A tryptophan on a loop, with a phenylalanine as its neighbour, marks the binding site on our target, a Knr4/Smi1-like domain-containing protein from Gammaproteobacteria. Facing it is a minibinder of 94 residues. Every structure and outcome here is a computer prediction, and none has been measured.

The target: MYCFPPSGLPEISGEHSLPEDLKEFYRECGGIKFFVGTDYAMEIVSPDNLVSSNPVILPEGWEEYIPENDISNDWYIIAEAGSEQRISIGLGENRIGKCYDSFWDIHASPGECPVLALSFSELLENIFNCKGGYWFWLADDFSNLDDAYD

The starting binder: MSEPERTLKLAEAAIHLRGVVEQLMMAEEPDAEAMARATASALDSLIEGGFYEEAERIKEEALKAIRGGLTKEEFREVAFAIKEQLRRARRKLR

Predicted structure:
Amino acid sequence: MYCFPPSGLPEISGEHSLPEDLKEFYRECGGIKFFVGTDYAMEIVSPDNLVSSNPVILPEGWEEYIPENDISNDWYIIAEAGSEQRISIGLGENRIGKCYDSFWDIHASPGECPVLALSFSELLENIFNCKGGYWFWLADDFSNLDDAYD
Amino acid sequence: MSEPERTLKLAEAAIHLRGVVEQLMMAEEPDAEAMARATASALDSLIEGGFYEEAERIKEEALKAIRGGLTKEEFREVAFAIKEQLRRARRKLR
């Protein structure tokens, strides 16, 4: 585990908010790399890379199929891994702090997009407790929370 | 093969197919040769992961686009069909 020096808080839309646990994290740490050198390496993104999920994740031409007020419009990239695997965090008033599996094919897809953690702190706990064997939500003993859209 | 390993094989296939889907949705003239190579790589990963039904259906759909002669709307229908097969495969990873 490698923690980068703090580099301030991310800049986000005025319609969104950083939950307190995420603000505390970025005051102490400018991102973390987990399990470096494995197929399951993951990174908590630096503040500069905490950006809106949809422009990064959706294939070109796919954005017209996302409703204008879809909940994913509140999502920001919080973690990245290999094979373009990403995790989003919701920073909107509803569902604030929830983290989602944002692999490109399931991102923003009702009924197919699981909640992976209920807060940033829980996301960190889940990553740490997996002990680097695989991505924590793939573990045989991991129970998915609800779908993102429930 | 463990479910984490099958999930990685599905992710590998999906990366190749993302490029195919982007061409089908956006390109004025999709590159059939590039789509054929990407599809072949995706099918290899799907087969390695045990997703045989999905691989066969993706092959059938991709061949419609590779052979040419489709309208833009028909290309988009192929893209949606490919994405649906990836979703079906993912639901089997439980």

That tryptophan is the target's W104, and its neighbour is F103. The binder meets them and the surrounding surface with helices 1 and 4. Each mutant makes one swap in the running best, initially the starting binder, and is judged against it.

## Arginine at position 22

Is binding impaired by E22R? Yes, it is predicted to be impaired. On helix 1, the binder's E22 rests against the target's P59. With arginine there, no reliable complex emerges, so we can only infer that the longer side chain or the reversed charge suits this loop poorly. We keep glutamate.

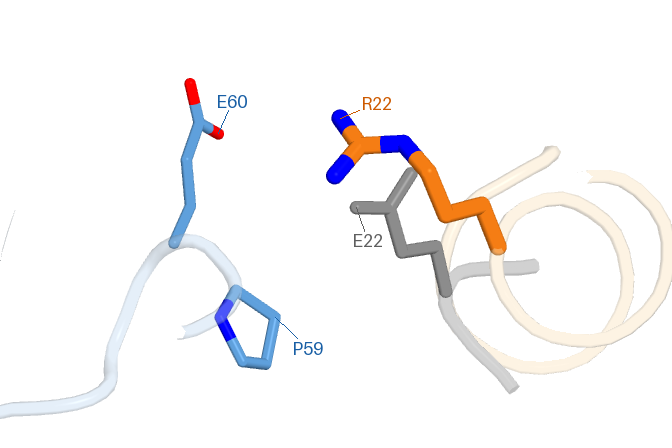
E22R near the target's P59 and E60, with the old side chain in gray, the new one in orange and target residues in blue. These views use one predicted model apiece and draw its polar contacts as dashes; the description keeps to bonds found in a majority of the models.

## Tyrosine at position 80

Would F80Y disrupt binding to the target? Yes, modelled binding is disrupted. The binder's F80, on helix 4, lies against the target's Y65. Tyrosine adds only a hydroxyl, yet the mutant cannot be placed with confidence. Perhaps that polar group finds neither room nor a partner. Phenylalanine stays.

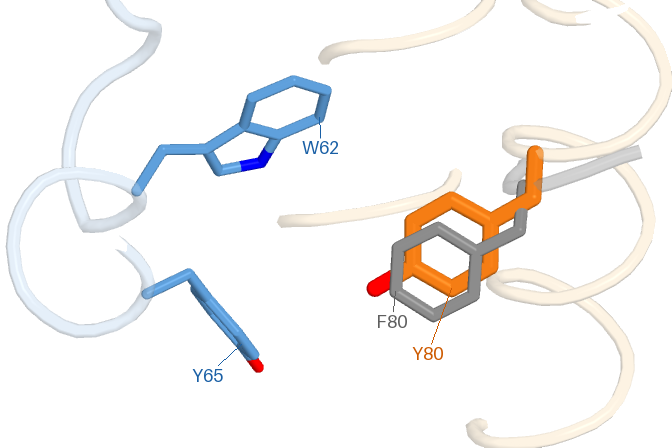
F80Y beside the target's W62 and Y65.

## Aspartate at position 12

Does E12D weaken or strengthen binding to the target? It greatly strengthens predicted binding. The binder's E12, on helix 1, has no lasting contact, whereas D12 hydrogen bonds to the target's S83. Aspartate is one methylene shorter, which probably holds the same charge where the serine can reach it.

Elsewhere, the binder's R18 gains hydrogen bonds to the target backbone at V56 and L58, and its V21 meets the target's P59, although its R87 loses a hydrogen bond to the target's S109. This mutant becomes the running best.

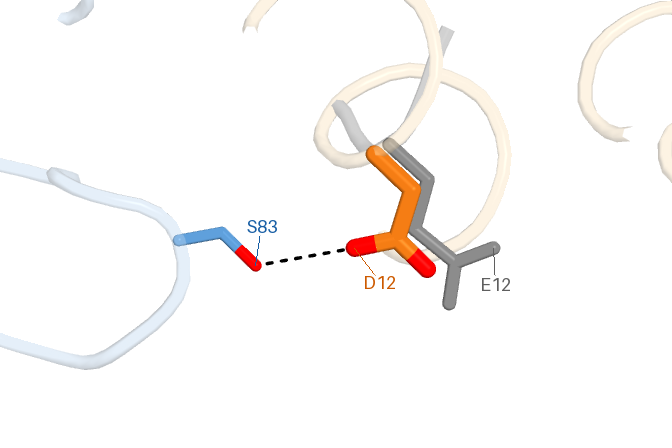
E12D with the target's S83.

## Serine at position 91

Is binding impaired by R91S? No, it is predicted to be preserved. The binder's R91, on helix 4, leans on the target's E112 and forms a salt bridge with it, while serine holds no steady contact.

Why so little cost? Salt bridges open to water often contribute little, and other contacts may compensate. The binder's K83 leaves the target's W104 for hydrogen bonds to S109 and the D105 backbone, and the binder's M25 reaches the target's G61. The running best keeps R91.

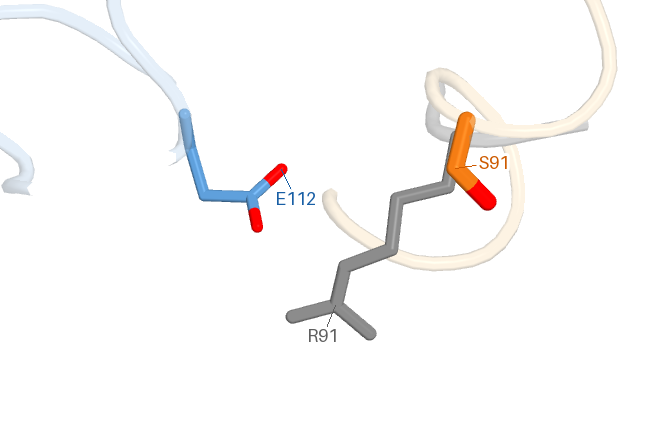
R91S with the target's E112.

## Asparagine at position 8

Would L8N disrupt binding? Yes, computed binding suffers. On helix 1, the binder's L8 nestles against the target's Y40 and W135, whereas polar asparagine only grazes Y40. The binder's P4, D12 and I15 also lose contacts with the target's L138, S83 and E84, respectively. Leucine seems to steady this stretch of helix, and we keep it.

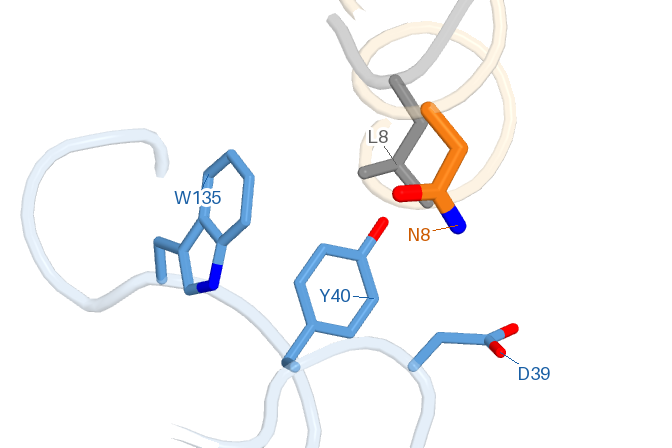
L8N near the target's D39, Y40 and W135.

## Glutamate at position 80

Does F80E weaken or strengthen binding? It sharply weakens it in the prediction. In the running best, the binder's F80 touches both W62 and Y65 of the target. Glutamate yields no trustworthy arrangement, plausibly because it brings a charge that prefers water to an aromatic surface. The swap is dropped.

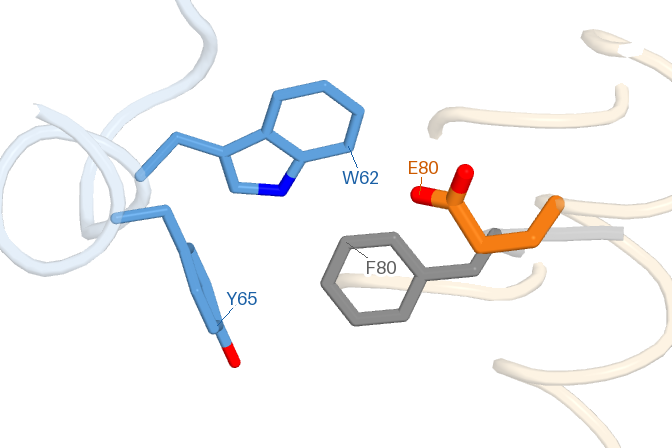
F80E beside the target's W62 and Y65.

## Glutamate at position 8

Is binding impaired by L8E? Yes, we expect it to be. Leucine's contacts with the target's Y40 and W135 vanish, and glutamate finds no steady replacement. The binder's P4 also leaves the target's Y134 and L138, and the binder's T7 leaves that same leucine. As with asparagine, losing a hydrophobic side chain appears to loosen the start of helix 1. L8 stays.

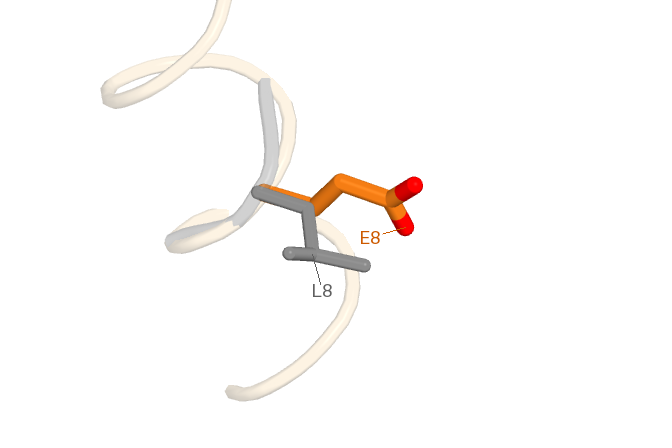
L8E with the old binder laid onto the new pose, and no target residue near enough to be drawn.

## Methionine at position 90

Would R90M disrupt binding to the target? Yes, predicted binding is severely disrupted. The binder's R90, on helix 4, forms a salt bridge with the target's D105 and lies along the target's I106. Methionine offers a long chain without the charge, and no convincing complex results. This suggests that the charge matters much more here than at position 91. We retain R90.

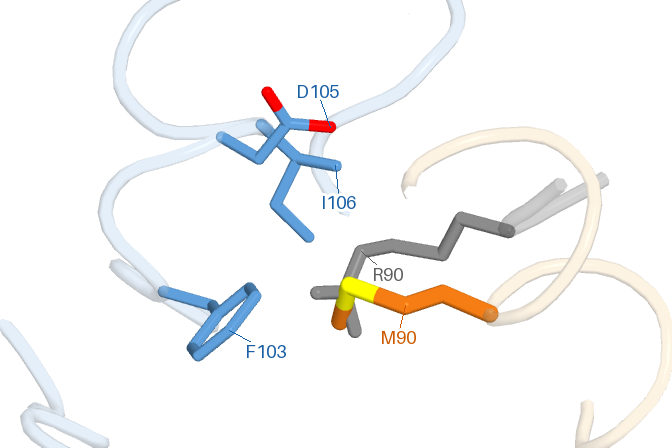
R90M near the target's F103, D105 and I106.

## Arginine at position 80

Does F80R weaken or strengthen binding? It weakens modelled binding by a wide margin. Arginine replaces the ring that meets the target's W62 and Y65, and the binder's placement becomes uncertain. Arginine can stack on aromatic rings, but this spot apparently welcomes neither sign of charge. The running best stands.

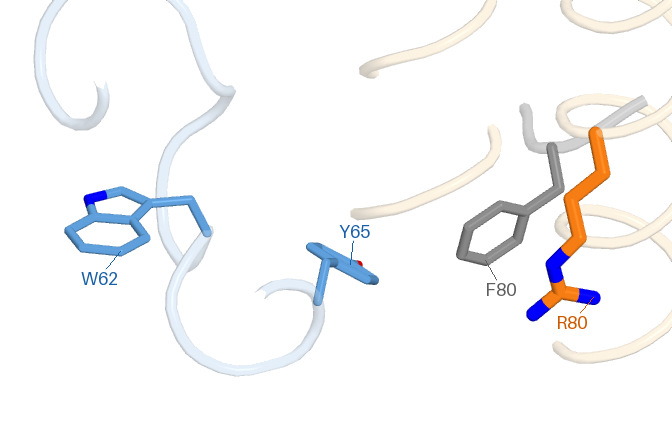
F80R beside the target's W62 and Y65.

## Leucine at position 80

Is binding impaired by F80L? Yes, badly, according to the prediction. Leucine is hydrophobic, yet it too gives no dependable complex. Taken with tyrosine, glutamate and arginine, this suggests that the target's W62 and Y65 prefer a flat, nonpolar ring of phenylalanine's size. The binder keeps F80.

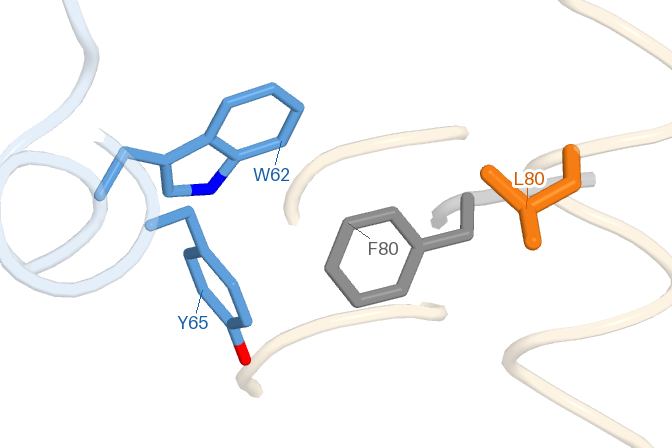
F80L beside the target's W62 and Y65.

## Isoleucine at position 14

Would A14I disrupt binding? Yes, computed binding is heavily disrupted. The binder's A14, on helix 1, touches the target's F103 and makes a backbone hydrogen bond to the target's W104. With isoleucine, no clear bound arrangement appears. So close an approach probably leaves no space for a branched side chain. Alanine stays.

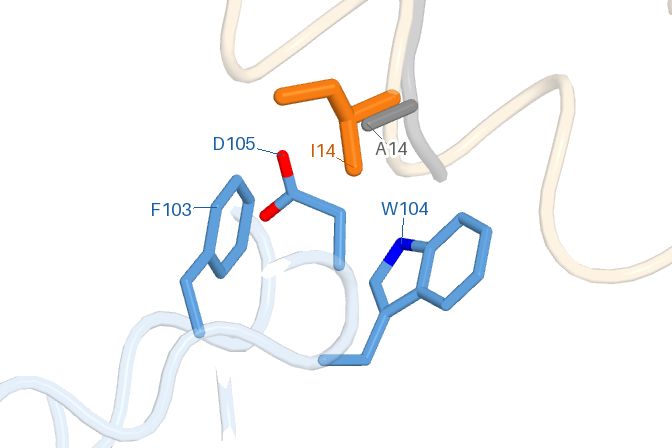
A14I near the target's F103, W104 and D105.

## Asparagine at position 11

Does A11N weaken or strengthen binding to the target? It is predicted to strengthen it greatly. Alanine and asparagine at this helix 1 position both sit against the target's F103, and the only other difference is that the binder's R18 loses its hydrogen bond to the target's V56 backbone. The contacts do not explain the gain. A11N joins E12D in the running best.

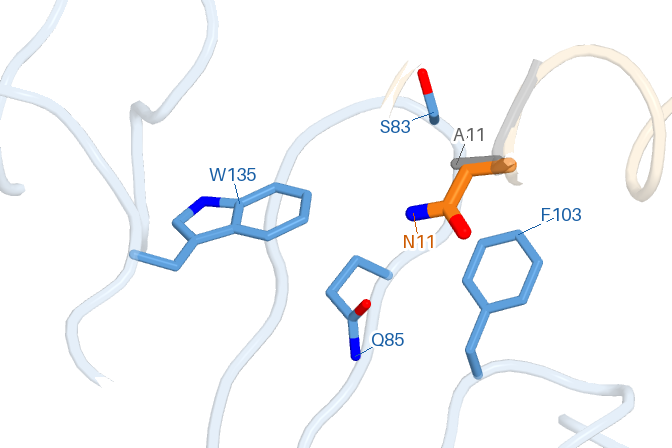
A11N among the target's S83, Q85, F103 and W135.

## Valine at position 83

Is binding impaired by K83V? Not at all; predicted binding is enhanced. The binder's K83, on helix 4, touches the target's W62 and D105 and hydrogen bonds to its S109. Valine keeps W62 and trades the others for the target's W104. A compact, nonpolar side chain plausibly suits these tryptophans better.

The binder's E5 also gains a backbone hydrogen bond to the target's Y40, its A14 settles against the target's W104, and its R87 hydrogen bonds to the target's D105 backbone. We carry K83V forward.

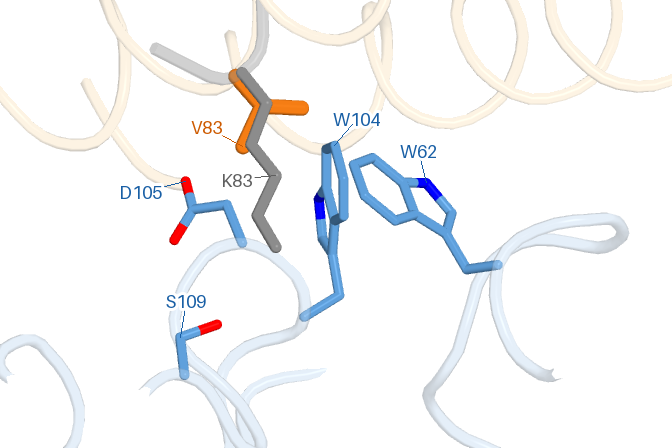
K83V among the target's W62, W104, D105 and S109.

## Leucine at position 5

Would E5L disrupt binding? No, modelled binding looks undisturbed. Early in helix 1, the binder's E5 makes a backbone hydrogen bond to the target's Y40, while leucine merely brushes that residue. Neither side chain seems to contribute much, and the running best keeps E5.

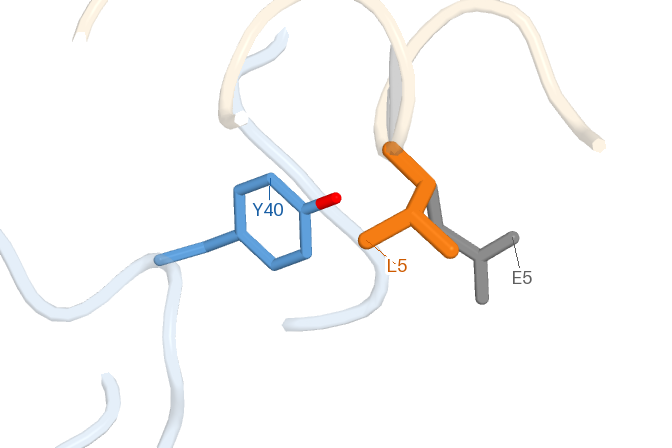
E5L with the target's Y40.

## Phenylalanine at position 8

Does L8F weaken or strengthen binding? Neither; computed binding is steady. The binder's L8 now touches the target's D39, Y40 and W135. Phenylalanine retains only W135, and the binder's P4 and E5 lose their hold on the target's Y40. The larger hydrophobic face may offset those losses, something asparagine and glutamate cannot offer. We stay with leucine.

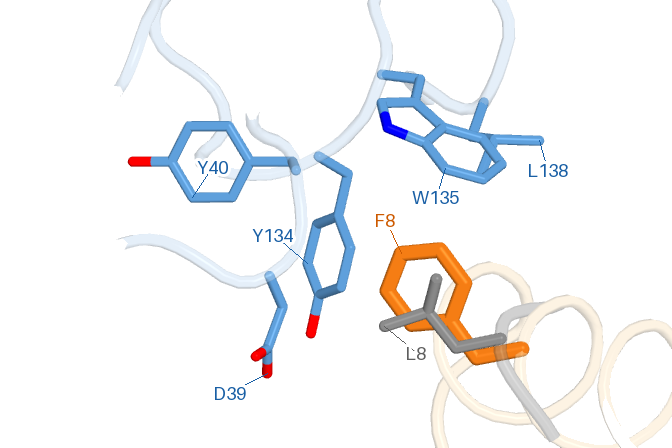
L8F among the target's D39, Y40, Y134, W135 and L138.

## Tyrosine at position 11

Is binding impaired by N11Y? Yes, the prediction has it impaired. The binder's N11 touches only the target's F103, while tyrosine also reaches the target's S83, Q85 and W135, hydrogen bonding to Q85. However, the binder's D12 and E5 lose their hydrogen bonds to the target's S83 and Y40. The bulky ring may win its contacts by nudging the helix out of place. N11 stays.

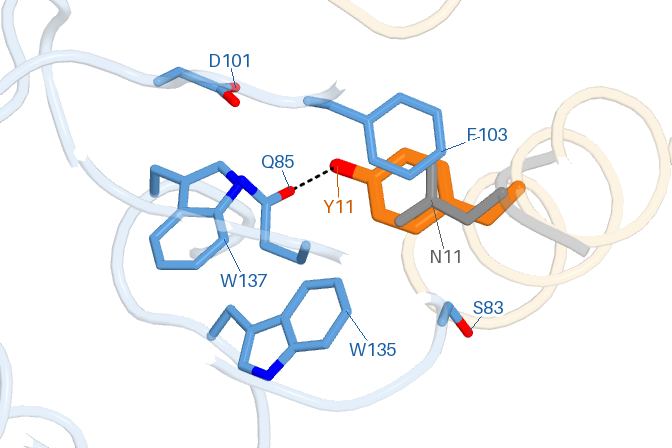
N11Y among the target's S83, Q85, D101, F103, W135 and W137.

## What the target wants

The best design overall carries A11N/E12D/K83V, and its predicted binding is far better than that of the starting binder.

Its sequence: MSEPERTLKLNDAAIHLRGVVEQLMMAEEPDAEAMARATASALDSLIEGGFYEEAERIKEEALKAIRGGLTKEEFREVAFAIVEQLRRARRKLR

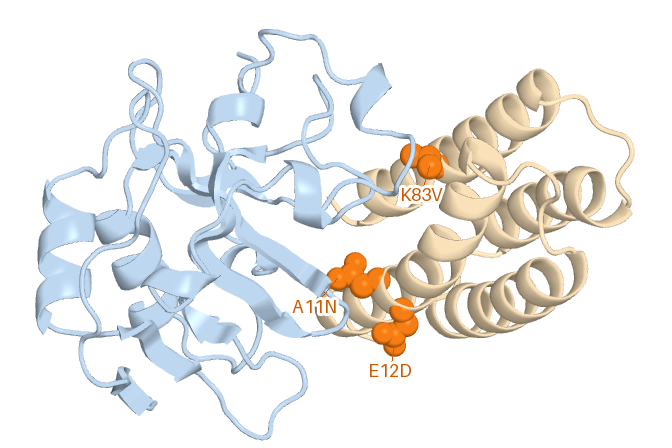
The whole final complex, with the target in pale blue, the binder in pale orange and the side chains of A11N/E12D/K83V as orange spheres.

So what should a binder offer? Along helix 1, the predictions favor a hydrophobic residue at position 8 against the target's W135, asparagine at 11 against its F103, aspartate at 12 for its S83, and a small alanine at 14 beside its F103 and W104. Glutamate is preferred to arginine at 22, by the target's P59. The binder's R18 hydrogen bonds to the target backbone nearby, though no swap tests it.

Along helix 4, they favor phenylalanine at 80 against the target's W62 and Y65, valine at 83 against its W62 and W104, and arginine at 90 paired with its D105. Binder positions 5 and 91 each tolerate the one swap tried.

The predictions count against polar side chains at binder position 8, bulk at 11 or 14, loss of the charge at 90, and every replacement tried at 80. They favor close-fitting side chains on the target's aromatic rings, with well-placed polar partners alongside.